# Side-chain swaps in an antibody Fv against a bacterial FERM domain-containing protein

The target was a bacterial FERM domain-containing protein.

Target sequence: MTRTESLRVQRYLREKFGNEEFLVKERRPSDGTAEVLLGDEFMGVVYRDEDEGEISFAFHMTILDMDLPEMS

Starting Fv, numbered sequentially along each chain: VH: EVQLVQSGAEVKKPGSSVKVSCKASGGSFRSSVSSWVRQAPGQGLEWMGAILLSRGTTNYAQKFQGRVTITADESTSTAYMELSSLRSEDTAVYYCARYYFIKYPSSYWGQGTLVTVSS VL: NFMLTQPHSVSESPGKTVTISCTRSSGSILDGVVQWYQQRPGSAPTTVIYEDSMRPSGVPDRFSGSIDSSSNSASLTISGLKTEDEADYYCQSADYFGTYGVFGGGTKLTVL

Predicted starting complex, target first:
Amino acid sequence: MTRTESLRVQRYLREKFGNEEFLVKERRPSDGTAEVLLGDEFMGVVYRDEDEGEISFAFHMTILDMDLPEMS
Amino acid sequence: EVQLVQSGAEVKKPGSSVKVSCKASGGSFRSSVSSWVRQAPGQGLEWMGAILLSRGTTNYAQKFQGRVTITADESTSTAYMELSSLRSEDTAVYYCARYYFIKYPSSYWGQGTLVTVSS
Amino acid sequence: NFMLTQPHSVSESPGKTVTISCTRSSGSILDGVVQWYQQRPGSAPTTVIYEDSMRPSGVPDRFSGSIDSSSNSASLTISGLKTEDEADYYCQSADYFGTYGVFGGGTKLTVL
């Protein structure tokens, strides 16, 4: 993930979810990924994927069962 | 379309205070940050401080800490900057700027307010 | 605490290309988000580049911004220079929320 790509993904997430607290920070040194935060909270990882000349950005978030609301 | 309109020019004596207003039309109040920048005659731009409007949190340049207060009024979409204990070197044009995070992304600038501090 | 260094002045002929540099003194240029402003004499600044390389609506595509981490700098490039481009240009590095900002010293662009 380049810096330019990270800022473009950040703008997309802010607009898509209506939330300015999304941050997308490329890792340094670069490993092709960027961290996605909401405020100070780590949400997941985004990385650039290229398949047959088509570029996409995959956002992966792991949601632990223990963090889900309890059913009554 | 976003427009920022500032209050008019002021002449102040040393030791007094000035409060400059900046009213925004267009754009979202809460999804923005309001900042203040000054420019002394023949000089460059100097950042003074900002308020993040979603949270009401402020941050000030160290040079102005203790003399500057930045506030905002959501009902009028207006930001304010107050600078106290004025000195002759505070003579400058004071600009407000508003950065929008979601709609109309970019910084928008007010027309500037000349503050002259003289005895 | 860091400074942004710009050349004091640059000049170039109409139709040519100019690049204005903005070098960060300490820490990484990647620690902030870069804006570029144009200011004509007697006027308020206007934004020509935000978020490193984005153009506001109405800014022509001959204005471009870039970041170079190896030289710890940002650049504003203006191609197809016009006499109306003659102005002072400032870079700014801000945090991701714009609640903090450092300005470069400014560059006077002369179009001969």

All structures and binding effects were computed, not measured.

## 1. Light Y96V

The modeled complex suggested that light Y96V loosened binding relative to the starting design. In CDR-L3, the tyrosine had hydrogen-bonded to target R3 and rested against Q10 and L23. Valine is shorter and lacks a polar tip, but the variant gave no reliable pose to show what mattered.

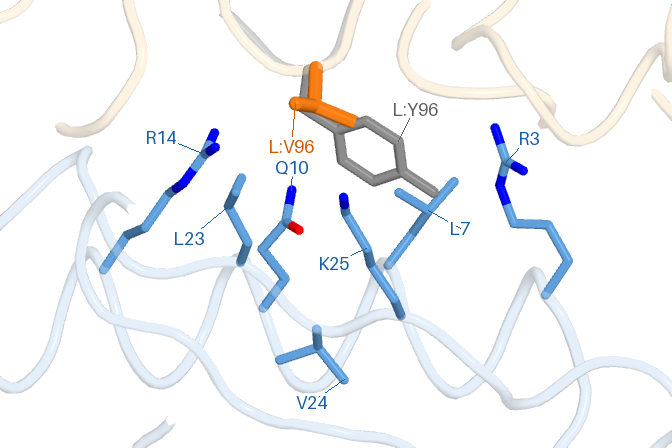
Light Y96V near target R3, Q10 and L23, with the old side chain gray, the new one orange and target residues blue. Dashes in these pictures mark polar contacts in a single prediction; only those that persist from model to model count as bonds in the text.

## 2. Light D52T

With light D52T, affinity was predicted to fall. The CDR-L2 aspartate had formed a salt bridge with target R3 and lain against L7, whereas neutral threonine only grazed L7. A new hydrogen bond from heavy Y99 to target R11 apparently did not compensate.

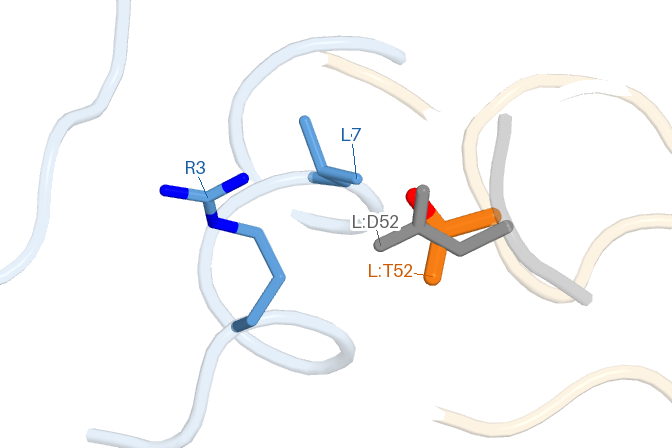
Light D52T beside target R3 and L7.

## 3. Heavy F101Y

Heavy F101Y was flagged in the prediction as probably far looser than the running best. This CDR-H3 phenylalanine had leaned on target E20 while its backbone hydrogen-bonded to R11. Tyrosine adds only a hydroxyl, which may have been hard to accommodate, but the variant could not be placed with confidence.

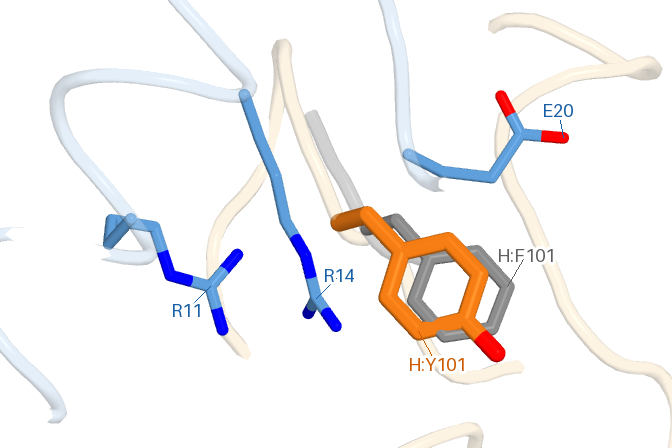
Heavy F101Y among target R11, R14 and E20.

## 4. Light F97N

In the light F97N variant, predicted recognition of the target was far poorer than in the running best. The CDR-L3 ring had covered target E21 and L23. No dependable pose emerged with asparagine, whose small polar amide was presumably a poor partner for leucine.

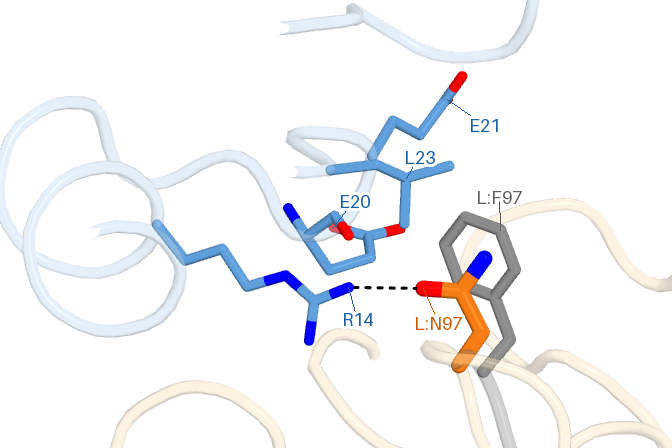
Light F97N beside target E21 and L23.

## 5. Heavy L52R

Modeling suggested that heavy L52R tightened binding. The CDR-H2 leucine had made no consistent target contact, while the longer, positively charged arginine formed salt bridges with both E20 and E21 in a target loop. That pairing seemed to outweigh the loss of contact between light Y96 and target Q10. The swap was carried forward.

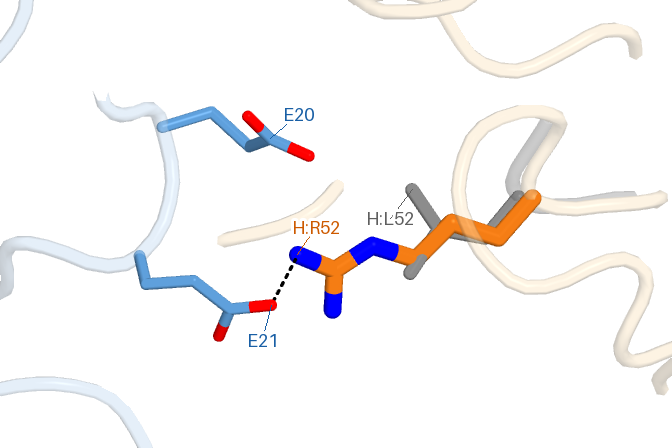
Heavy L52R beside target E20 and E21.

## 6. Heavy F101H/light L30Y

For a binder carrying heavy F101H/light L30Y, affinity was expected to drop. Histidine kept phenylalanine's contacts with target R11 and E20, and the CDR-L1 tyrosine kept leucine's with target R3 and R28. Light S28 lost its hydrogen bond to target R28, but heavy Y100 gained a backbone hydrogen bond to target R11, and light Y96 met target L7. These mixed changes did not explain the result.

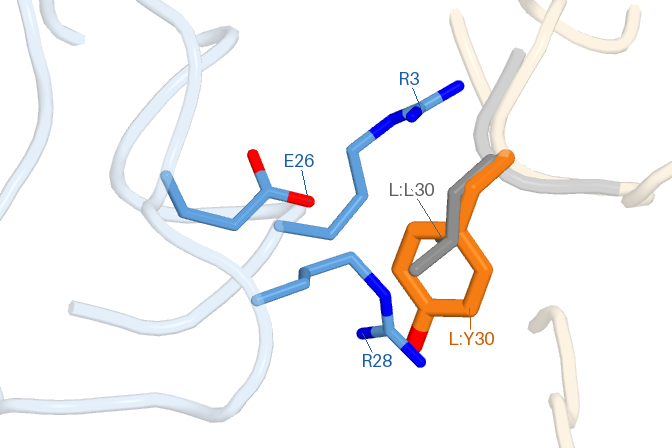
Light L30Y near target R3, E26 and R28.

## 7. Light E51V

The prediction flagged light E51V as probably much looser than the running best. The CDR-L2 glutamate had formed a salt bridge with R11 on the target helix. Valine cannot pair with that charge, a likely cause, although its complex was too uncertain to interpret.

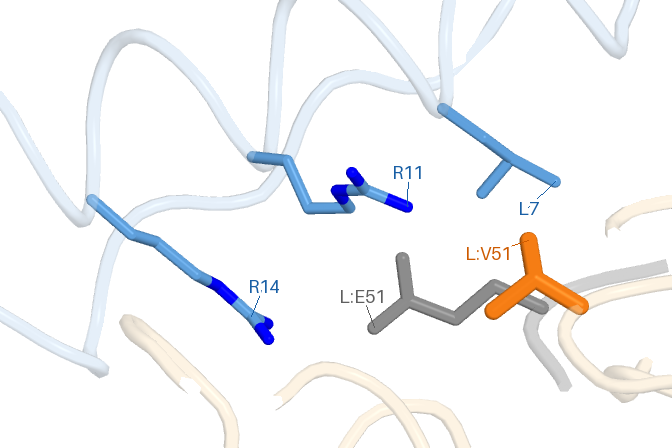
Light E51V near target L7, R11 and R14.

## 8. Heavy S31N/Y100M

In the heavy S31N/Y100M variant, computed recognition improved over the running best. The CDR-H1 serine had only brushed target E20, whereas asparagine's longer amide hydrogen-bonded to it. In CDR-H3, methionine skimmed target R11 just as tyrosine had. The new bond was a plausible contributor, but neither swap was tested alone. Both were kept.

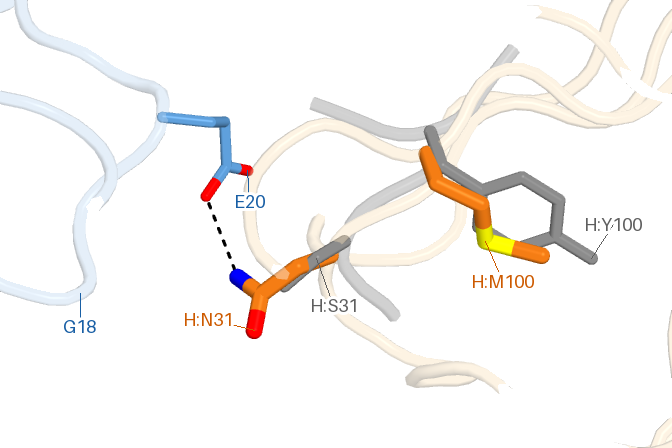
Heavy S31N/Y100M with target G18 and E20.

## 9. Light Y96E/G98Y

The modeled complex pointed to tighter binding with light Y96E/G98Y. Glutamate retained the backbone hydrogen bond to target R14 and the contact with L23, but gave up tyrosine's contacts with R3 and K25. Light Y98, like the glycine before it, found no lasting partner, and light M54 lost contact with target L7.

The contacts did not explain the gain. A negative charge may have suited the nearby basic residues in a way that valine in trial 1 could not, or replacing glycine may have stiffened CDR-L3. Both swaps joined the running best.

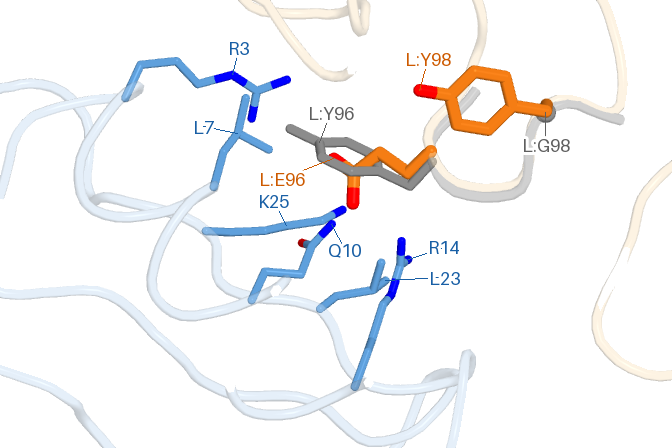
Light Y96E/G98Y with target R3, R14, L23 and K25.

## 10. Heavy F101D/light F97R

With heavy F101D/light F97R, affinity was predicted to fall sharply. Aspartate lost the backbone hydrogen bond to target R11 and the ring's packing against E20. Arginine stayed on target L23, formed a salt bridge with E21 and hydrogen-bonded to the backbones of E21 and G39.

Elsewhere, heavy N31 traded its hydrogen bond to target E20 for simple packing, light E96 lost its bond to target R14, and light M54 left target R8. The arginine's new bonds apparently could not offset the wider disruption.

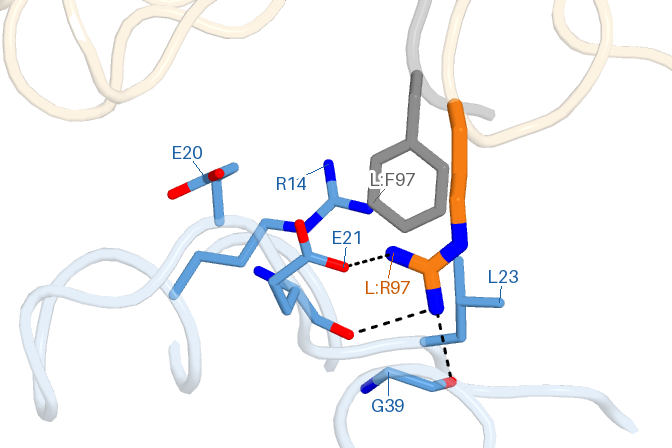
Light F97R near target E21, L23 and G39.

## 11. Heavy R52L/light E96Y

Heavy R52L/light E96Y, restoring two starting residues, was flagged by the modeling as probably looser than the running best. Tyrosine regained its contacts with target R3 and K25, but leucine forfeited the salt bridges to target E20 and E21. This agreed with trial 5, though the two reversions were not separated here.

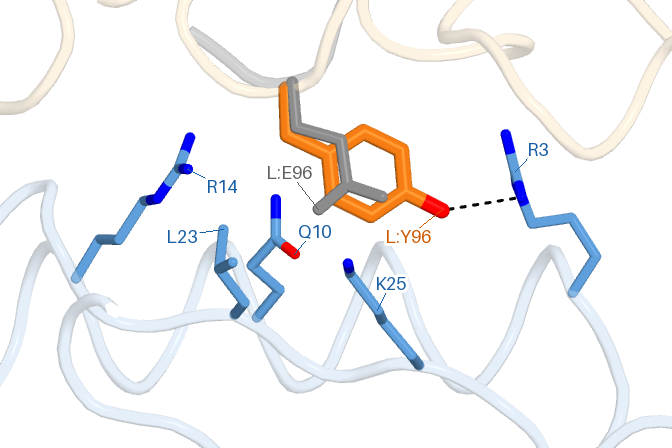
Light E96Y with target R3, R14, L23 and K25.

## 12. Heavy R55N/I102G

In the heavy R55N/I102G variant, predicted recognition was much poorer than in the running best. Asparagine lost the CDR-H2 salt bridge to target E21. The CDR-H3 isoleucine had nestled against target R14, G18, N19 and E20, while glycine, with no side chain, scarcely reached E15.

Heavy N31 and F101 also lost their hydrogen bonds, and light M54 its packing. New contacts from heavy K103 to target E15 and from light V33 to target L7 seemed inadequate replacements.

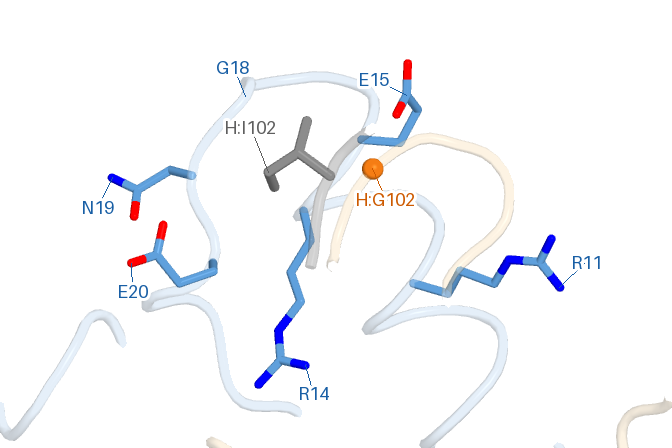
Heavy I102G with target R14, E15, G18, N19 and E20.

## 13. Heavy S54D/light M54H

Modeling suggested that heavy S54D/light M54H greatly loosened binding. The CDR-H2 serine had hydrogen-bonded to target E20, and aspartate instead put a negative charge beside that glutamate. The CDR-L2 methionine had lain against target R8, whereas histidine made only glancing contact with R8 and R11. Both repulsion and lost packing may have contributed.

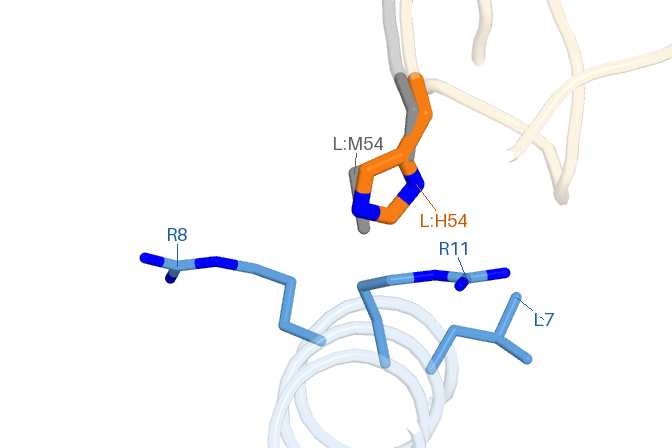
Light M54H near target L7, R8 and R11.

## 14. Heavy S54D

With heavy S54D alone, affinity was expected to fall, probably because repulsion from target E20 replaced a hydrogen bond. The setback was smaller than in trial 13, implying that light M54H had added to the damage there.

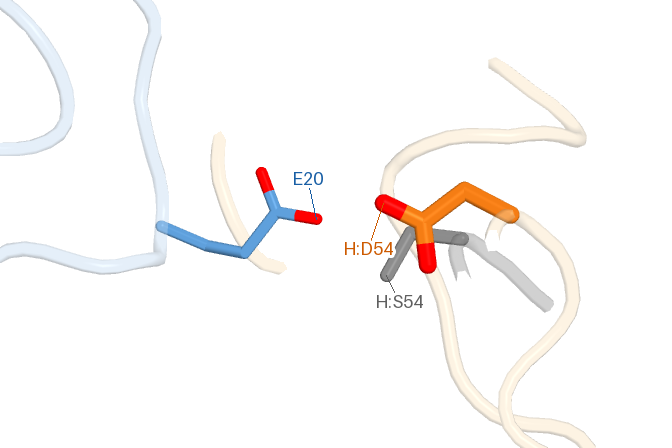
Heavy S54D beside target E20.

## 15. Heavy F101Y/I102S

The prediction marked heavy F101Y/I102S as probably far looser than the running best. Tyrosine kept phenylalanine's contacts. Serine touched target R14 and E15 and made a backbone hydrogen bond to R11, but lost isoleucine's hold on G18, N19 and E20.

Heavy M100 gained a backbone bond to target R11 and light V33 met target L7, while heavy N31 lost its bond to target E20. Reduced contact with the target loop was a plausible cause, but heavy F101Y had already fared badly alone, so serine could not be singled out.

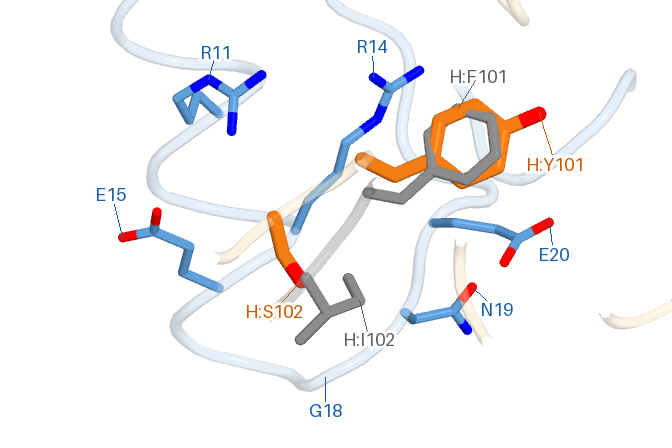
Heavy F101Y/I102S with target R11, R14, E15, G18, N19 and E20.

## The overall best and what the target favored

The best design carried heavy S31N/L52R/Y100M and light Y96E/G98Y, and was predicted to bind far better than the start.

Final sequence: VH: EVQLVQSGAEVKKPGSSVKVSCKASGGSFRNSVSSWVRQAPGQGLEWMGAIRLSRGTTNYAQKFQGRVTITADESTSTAYMELSSLRSEDTAVYYCARYMFIKYPSSYWGQGTLVTVSS VL: NFMLTQPHSVSESPGKTVTISCTRSSGSILDGVVQWYQQRPGSAPTTVIYEDSMRPSGVPDRFSGSIDSSSNSASLTISGLKTEDEADYYCQSADEFYTYGVFGGGTKLTVL

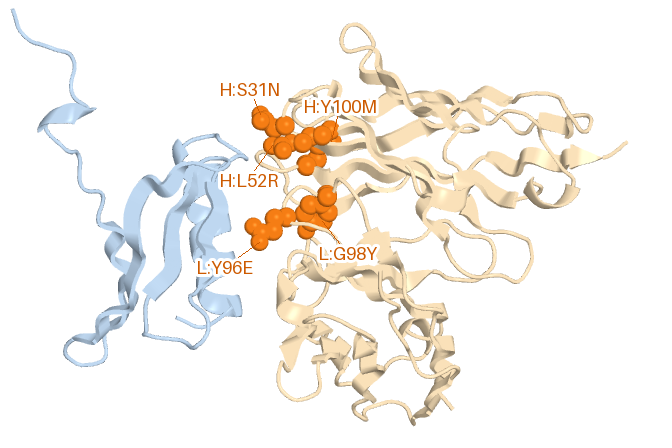
The whole final complex, with the target pale blue, the binder pale orange and side chains that differ from the start as orange spheres.

Around the target's acidic E20 and E21, the predictions favored positive charges and neutral hydrogen-bond donors: heavy R52, R55, N31 and S54. Opposite the target's arginines, they favored acidic residues, most clearly light E51 against target R11. Light D31 paired with target R28 but was never varied. Light D52 was preferred to threonine, although in the final model it only packed against target L7.

The predictions also favored hydrophobic side chains at heavy F101 and I102 against the target's helix and adjoining loop, at light F97 over target L23 and, less directly, at light M54 against target R8. Heavy N31 and M100, like light E96 and Y98, were supported only as a pair. The changes they disfavored were an acid beside target E20, removal of the salt bridges to target R11, E20 or E21, and smaller or more polar residues at the packing positions, even one extra hydroxyl on heavy F101.